# Mutating a nanobody against a bacterial metal-binding domain

A glycine sat in one of the target's helices, and with no side chain of its own it left a stretch of backbone open to a visiting protein. The target was a bacterial mycothiol-dependent maleylpyruvate isomerase metal-binding domain-containing protein, or possibly one domain of it.

The target sequence: MSDALFDNWDHAIENFATFVSTVGDWEIASPCPGWSVSDLVAHIIDLESQLAGDPQPKHTPDWSSLTHVSSDFGRFNEIGVDYRRGSSRESLLAELTDCHTRARERLISLPSDALLPWLRGDTPLPRLLGMRTFDVWVHEQDIRMAVGQPGNMTGPGAREALKTLTSALPKIWAKNAGAPAGAVLEVAITEPGLSADLFVTVGEDGKATFTDGGEPVASVSMPWMTFVALACGRSPDMDLSSSVQLSGDHELASTVLGSLAVTP

The starting nanobody: QLQLVESGGGLVQPGGSLRLSCEASGFVSSIRLIGWYRQAPGKQRELVAFILGKTLILYADSVKGRFTISRDNAKNTVYLQMNSLRPEDTAIYYCAAVAKLGGDHYKYWGKGTPVTVSS

This is the structural model for those sequences.
Amino acid sequence: MSDALFDNWDHAIENFATFVSTVGDWEIASPCPGWSVSDLVAHIIDLESQLAGDPQPKHTPDWSSLTHVSSDFGRFNEIGVDYRRGSSRESLLAELTDCHTRARERLISLPSDALLPWLRGDTPLPRLLGMRTFDVWVHEQDIRMAVGQPGNMTGPGAREALKTLTSALPKIWAKNAGAPAGAVLEVAITEPGLSADLFVTVGEDGKATFTDGGEPVASVSMPWMTFVALACGRSPDMDLSSSVQLSGDHELASTVLGSLAVTP
Amino acid sequence: QLQLVESGGGLVQPGGSLRLSCEASGFVSSIRLIGWYRQAPGKQRELVAFILGKTLILYADSVKGRFTISRDNAKNTVYLQMNSLRPEDTAIYYCAAVAKLGGDHYKYWGKGTPVTVSS
Repeated sequence: MSDALFDNWDHAIENFATFVSTVGDWEIASPCPGWSVSDLVAHIIDLESQLAGDPQPKHTPDWSSLTHVSSDFGRFNEIGVDYRRGSSRESLLAELTDCHTRARERLISLPSDALLPWLRGDTPLPRLLGMRTFDVWVHEQDIRMAVGQPGNMTGPGAREALKTLTSALPKIWAKNAGAPAGAVLEVAITEPGLSADLFVTVGEDGKATFTDGGEPVASVSMPWMTFVALACGRSPDMDLSSSVQLSGDHELASTVLGSLAVTP
Repeated sequence: QLQLVESGGGLVQPGGSLRLSCEASGFVSSIRLIGWYRQAPGKQRELVAFILGKTLILYADSVKGRFTISRDNAKNTVYLQMNSLRPEDTAIYYCAAVAKLGGDHYKYWGKGTPVTVSS
């Protein structure tokens, strides 16, 4: 079981490294504001380095010039990125391989129920591995979007991202949309080889859960990569009117859309 | 406290035009979605158009090609330009927004501005 989670993380890193090595211009701006392709690579390295047990770099960015950074979490991420600005592609790819190898050796030696300090709290090892697979996969998609080379849409990284990004839907439906008890939301996500038709129902206690069906009072339907972009807070150049379909209670459905951006 | 104030409603003949305005004040930088909804007598409130994030726009099918939503960030104002108006566009038009405050999302409504399309 944990072997599959480590394999997924390995494959996400291998896919990421293989893909970015084919990108000719690492200075292309990504969908992440203020970050180039090179900066996304540095971000992945920084997080792998932390899991390997490396200390955060002794580096103080010039915050006044980094106007895209607006939160403490953004500042935490920016230190490792800015520290690596000026490194060659070859150096970054070598560091990525080294950090991942060392992080994997460190984590696989731990009990399967280990709790690790991660981001803002102690995180169970299986969840941490899923979060890493998700993060690496999403940033591969950010780069693919930036360079116009879609791919890797349905593999284990994509499935982890689907699980992670849809896990917010119960809170969105019950709390953010304020759906009443008994109300059912349908979210349909479409992609050849990866599709989901999810139903979220508010229980009598006011909490929502995934259910096997029901009569939706509101439905939202969209392609997989549209859902990824909205849920990750990206603003790609796309026409929502042609890609997103709302049915039933459009007030509730549009509130769901407005609440999807759950990542920093 | 995000506040939304609509204006620009009124009586207009079929085929005519109106421009609605929604001035936002308070936590305007926290807005994730802002747009227009309408409610005709005896009907449920329905979506007209919204802006999501900075540039992502969605129109209801019934208004696509006739209505245009736009934003003037200097004035914190969202506009709805309504052209080729039809009697079925008669409704109270509401401005609404979803804002992210303290890591969570909240919905806000204006009081509405009535639009009547009648000969």

Every structure and every effect on binding here was a prediction model's educated guess, and nothing was measured. Residues were numbered sequentially along each chain, without an antibody numbering scheme.

That glycine was Gly258, and at the start the binder's Leu33 and Val98 lay against it. The binder's CDR2 loop faced target Leu230, Leu240 and Leu257, while CDR3 reached a more polar region that included target Lys171, Lys175 and Asn176.

Trial 1. The CDR1 mutation p.Leu33Phe was predicted to weaken binding greatly. The phenylalanine rested on target Gly258 as the leucine had, but binder Leu47, Phe50 and Val98 lost their respective contacts with target His250, Ser254 and Gly258. The larger ring may have propped the two surfaces apart. The starting nanobody remained the best design so far.

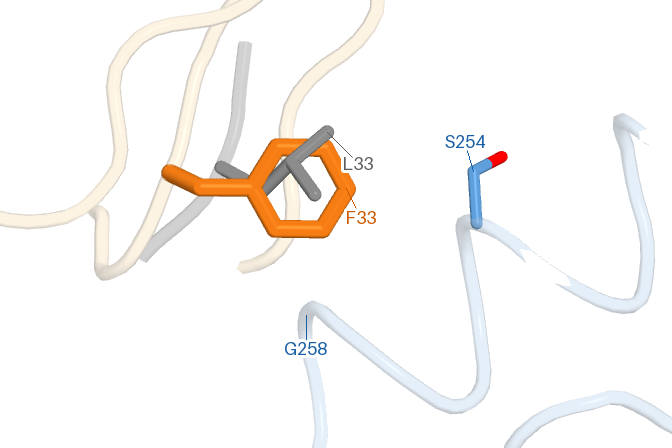
The site of p.Leu33Phe, with the old side chain in gray, the new one in orange, and target Ser254 and Gly258 in blue. Each close-up shows one of several predicted models, with close polar atoms joined by dashes; the text follows the consensus of the predictions, so the two can differ.

Trial 2. The pair p.Leu52Tyr + p.Asp104Leu ranked far worse and was dropped. In CDR2, Leu52 had nestled against target Leu230 and Leu240. In CDR3, Asp104 had formed salt bridges with target Lys171 and Lys175 and a hydrogen bond with Asn176. The variant could not be placed reliably on the target. Tyrosine may have crowded the leucines, and leucine could not replace the aspartate's charge, but either mutation might have been responsible.

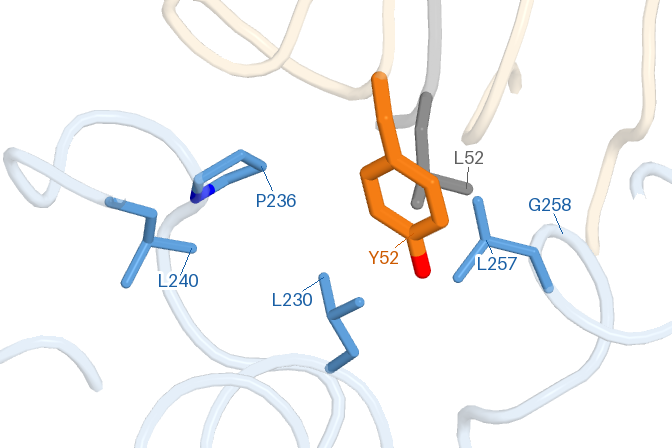
A close view of p.Leu52Tyr among target Leu230, Pro236, Leu240, Leu257 and Gly258.

Trial 3. With p.Lys100Ala, in CDR3, the nanobody was expected to be a stronger binder, and it became the best design so far. The lysine had only grazed target Ala261, Val262 and Thr263, and the alanine made no lasting contact. Binder Phe50 also lost touch with target Leu257, so the contacts did not explain the gain. Perhaps a long, charged side chain without a partner had been a burden at the rim.

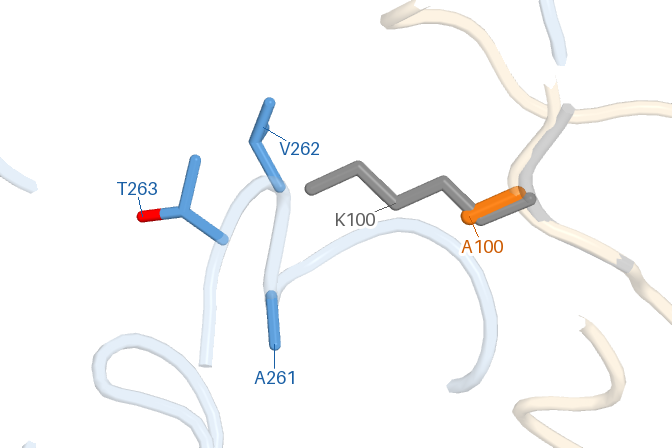
The mutation p.Lys100Ala beside target Ala261, Val262 and Thr263.

Trial 4. Combining p.Val28Thr + p.Val98Ile left predicted binding essentially unchanged, and neither was kept. Position 28, in CDR1, had no stable contact with the target before or after. In CDR3, isoleucine covered target Thr255 and Gly258 just as valine had, suggesting room for an extra carbon but little reward for it. Elsewhere, binder Lys107 formed a salt bridge with target Glu251, while binder His105 stopped leaning on target Asn176.

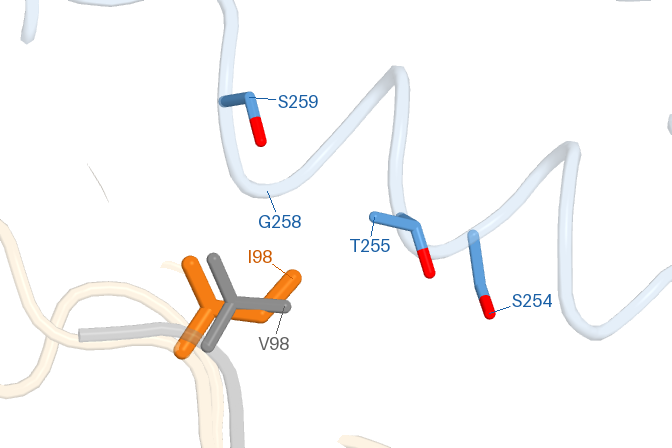
The site of p.Val98Ile, with target Ser254, Thr255, Gly258 and Ser259.

Trial 5. The double mutation p.Arg32Ile + p.Gly53Leu was predicted to strengthen binding, and both were carried forward. In CDR1, Arg32 had merely brushed target Gly258, Ala261 and Pro264, whereas isoleucine settled onto Gly258. In CDR2, Gly53 had made no consistent contact, whereas leucine reached target Leu230 and Gly233. Binder Phe50 also picked up target Leu240, and binder Leu56 met target Ser235. Both new side chains plausibly buried more nonpolar surface, though this trial could not divide the credit.

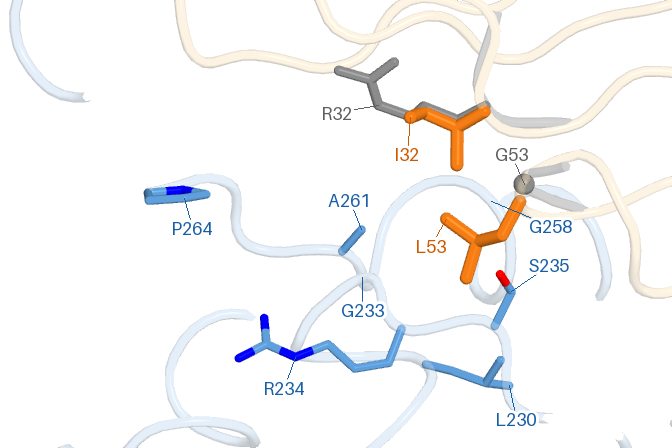
The mutations p.Arg32Ile + p.Gly53Leu, with target residues including Leu230, Gly233, Gly258, Ala261 and Pro264.

Trial 6. The variant p.Thr55Gln + p.Leu58Val, both in CDR2, was expected to be a much weaker binder and was set aside. Threonine had skimmed target Ser235, and glutamine made a hydrogen bond to the backbone of target Pro236. Valine, however, lost the leucine's hold on target Leu240. The nanobody shifted, and its Phe50 and Leu56 gave up the contacts they had just gained. Shortening residue 58 was a plausible cause, although the glutamine could also have pulled the loop out of place.

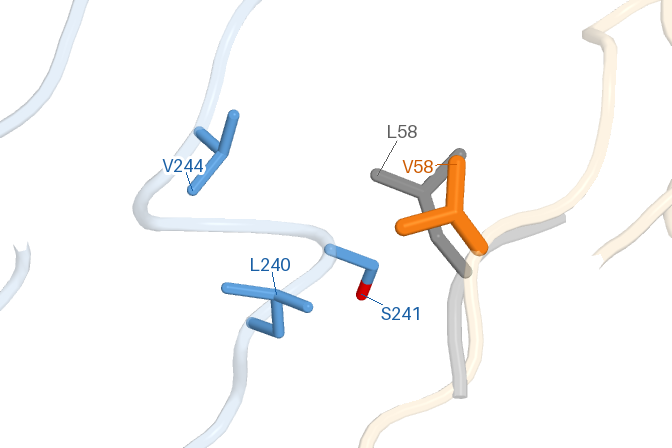
A close view of p.Leu58Val with target Leu240, Ser241 and Val244.

Trial 7. Next came p.Leu33Pro + p.Leu56Ile, which ranked far worse than the best design so far. Binder Leu33 had lain across target Ser254 and Gly258, and Leu56, in CDR2, against target Ser235 and Leu240. No dependable arrangement of the complex emerged. Proline might have distorted CDR1, and isoleucine, which branches closer to the backbone, might have fitted poorly, but their effects could not be separated.

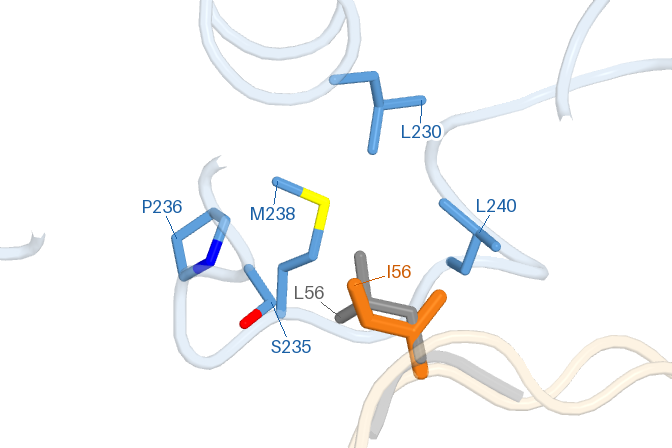
The mutation p.Leu56Ile, overlaid on the earlier design's pose, near target Ser235, Pro236, Met238 and Leu240.

Trial 8. The reversion p.Leu53Gly was predicted to weaken binding sharply, so the leucine stayed. Removing this CDR2 side chain took away the cover for target Leu230 and Gly233, and the nanobody's position became uncertain. Leu53 therefore appeared to matter in its own right, at least alongside binder Ile32. Earlier designs had managed with Gly53 when they still carried Arg32.

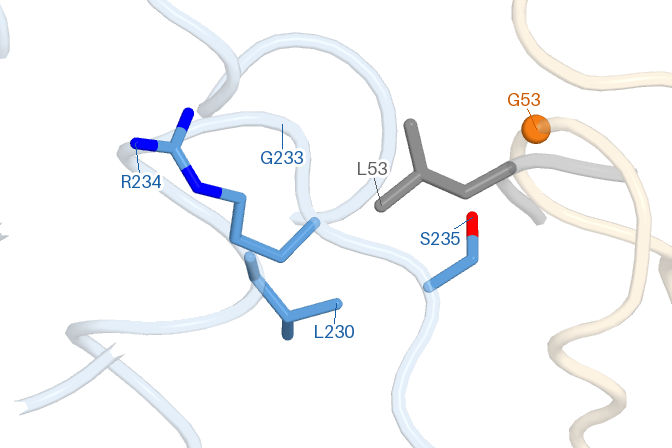
The site of p.Leu53Gly, with target Leu230, Gly233, Arg234 and Ser235.

Trial 9. Next door, p.Leu52Ile ranked far worse and was discarded. The leucine had spanned target Leu230 and Leu240, and with its isomer there was no trustworthy placement to inspect. Since the two side chains matched in size and were similarly hydrophobic, shape was the likely issue. A demand for leucine's shape would also fit the tyrosine variant in trial 2.

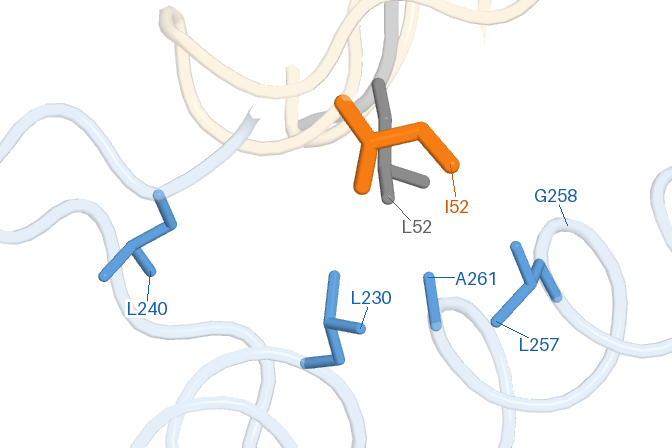
The mutation p.Leu52Ile among target Leu230, Leu240, Leu257, Gly258 and Ala261.

Trial 10. Back in CDR1, p.Leu33Ala was expected to give a far weaker binder, and Leu33 was retained. It had touched target Ser254 and Gly258, whereas the alanine variant found no convincing way to sit on the target. A methyl group was probably too short to reach the helix. Taken with the phenylalanine and proline variants, this suggested a space over the glycine that was about the size of leucine.

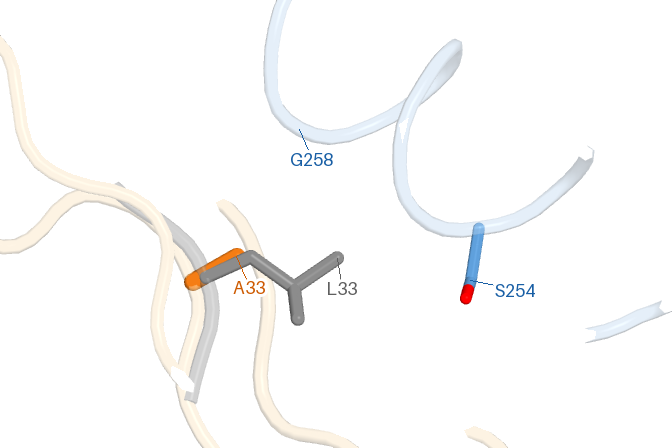
The mutation p.Leu33Ala, superimposed on the earlier design's pose, with target Ser254 and Gly258.

Trial 11. In CDR2, p.Leu58Tyr was predicted to strengthen binding and joined the best design so far. Leucine had been touching only target Leu240. Tyrosine kept that contact and extended to Ser241 and Leu246, while binder Thr55 gained a hydrogen bond to target Ser235. A long ring with a polar tip seemed to suit this mixed surface, and a benefit from reach would agree with the valine's loss of contact in trial 6.

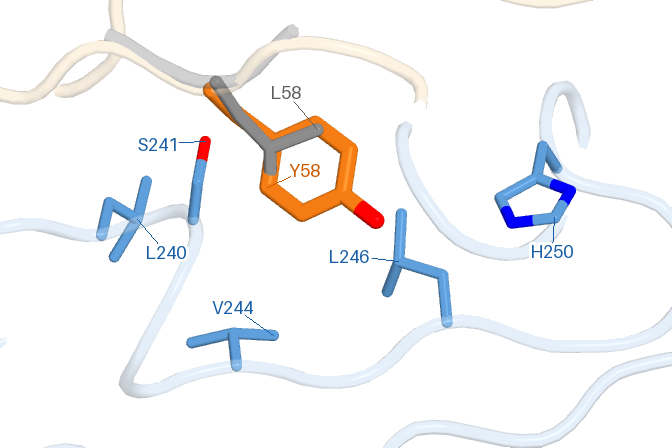
A close view of p.Leu58Tyr with target Leu240, Ser241, Val244, Leu246 and His250.

Trial 12. Another CDR2 mutation, p.Phe50Tyr, ranked far worse and was not adopted. Phenylalanine had pressed against target Leu240 and Ser254, and with one added hydroxyl the complex could no longer be modelled with confidence. The hydroxyl may have lacked space, or been buried without a hydrogen-bonding partner.

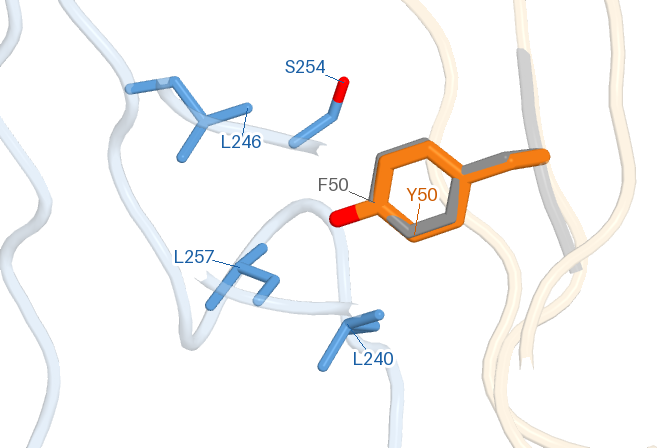
The mutation p.Phe50Tyr, laid over the earlier design's pose, with target Leu240, Leu246, Ser254 and Leu257.

Trial 13. The CDR3 mutation p.Lys107Arg ranked about level with the best design so far, which kept its lysine. Both side chains lay against target Thr255 and hydrogen-bonded to it. Arginine added hydrogen bonds to target Ser254 and the backbone of Glu251, but binder Ile32 and Tyr37 lost contact with target Ala261 and Glu251, respectively. The gains and losses may simply have cancelled.

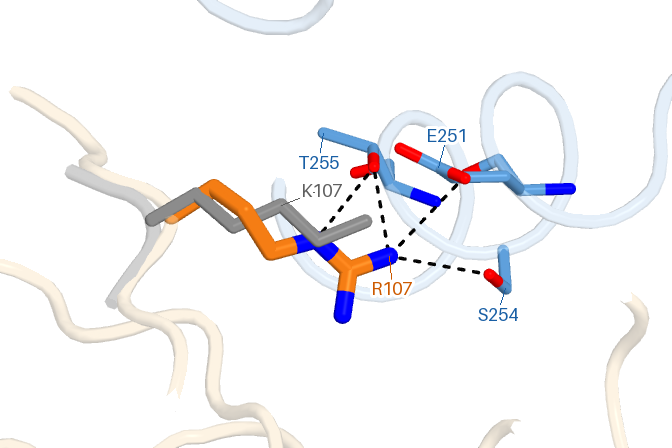
The site of p.Lys107Arg, with target Glu251, Ser254 and Thr255.

Trial 14. Also in CDR3, p.His105Phe was predicted to weaken binding greatly and was left out. Phenylalanine still lay against target Asn176 and Ser259 and added Val262. Gone, though, were the hydrogen bonds to the backbone of target Ser259 and Ala261, and the one from the residue's own backbone to Asn176. Binder Ile32 traded target Ala261 and Pro264 for Val262, and binder Leu33 left target Gly258. Binder Leu53 and Lys64 gained contacts with target Ala261 and Ser241, respectively. The new packing apparently could not replace the anchoring supplied by histidine's polar ring.

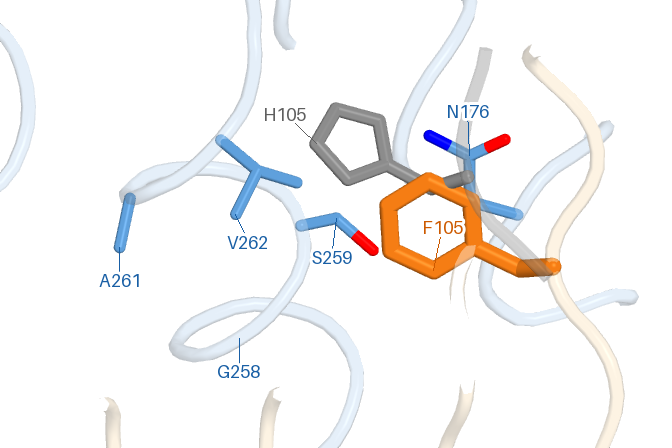
The mutation p.His105Phe with target Asn176, Gly258, Ser259, Ala261 and Val262.

The best design overall came from trial 11. It carried p.Arg32Ile + p.Gly53Leu + p.Leu58Tyr + p.Lys100Ala and ranked far better than the start, with a confidently predicted interface.

Its sequence: QLQLVESGGGLVQPGGSLRLSCEASGFVSSIILIGWYRQAPGKQRELVAFILLKTLIYYADSVKGRFTISRDNAKNTVYLQMNSLRPEDTAIYYCAAVAALGGDHYKYWGKGTPVTVSS

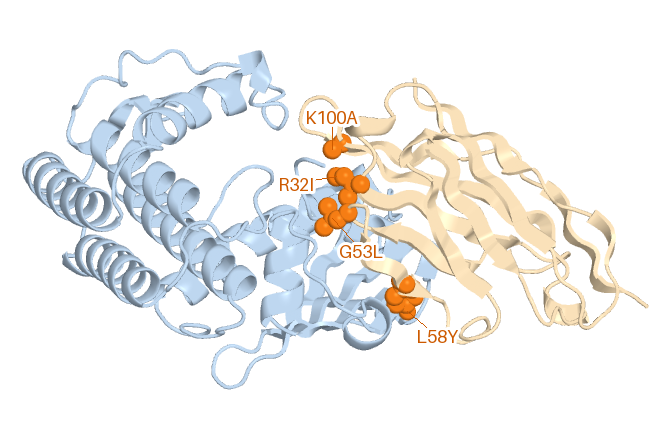
The whole final complex, with the target in pale blue, the binder in pale orange, and the side chains that differ from the start as orange spheres.

What, then, did this target want? The predictions favored a closely fitted hydrophobic CDR2 over target Leu230 and Leu240, built from binder Phe50, Leu52 and Leu53, with Tyr58 reaching target Leu246. Binder Leu56 belonged to that patch too, though it was never changed alone. Over target Gly258 they favored leucine at binder position 33, accompanied by Ile32 and by valine, or apparently isoleucine, at 98.

On the polar side, the favored binder kept His105 for its hydrogen bonds to the target backbone, a positive side chain at 107, and alanine in place of lysine at 100. It also kept Asp104 opposite target Lys171 and Lys175, although that residue's contribution was never isolated. Framework Tyr37, Arg45, Leu47 and Trp109 met the target helix between His250 and Ser254, but went untested.

The predictions argued against enlarging or shrinking binder Leu33, adding a hydroxyl at 50, moving the branch at 52, removing the side chain at 53, making the ring at 105 nonpolar and, less certainly, shortening 58. They favored preserving those fitted shapes and extending the packing around them.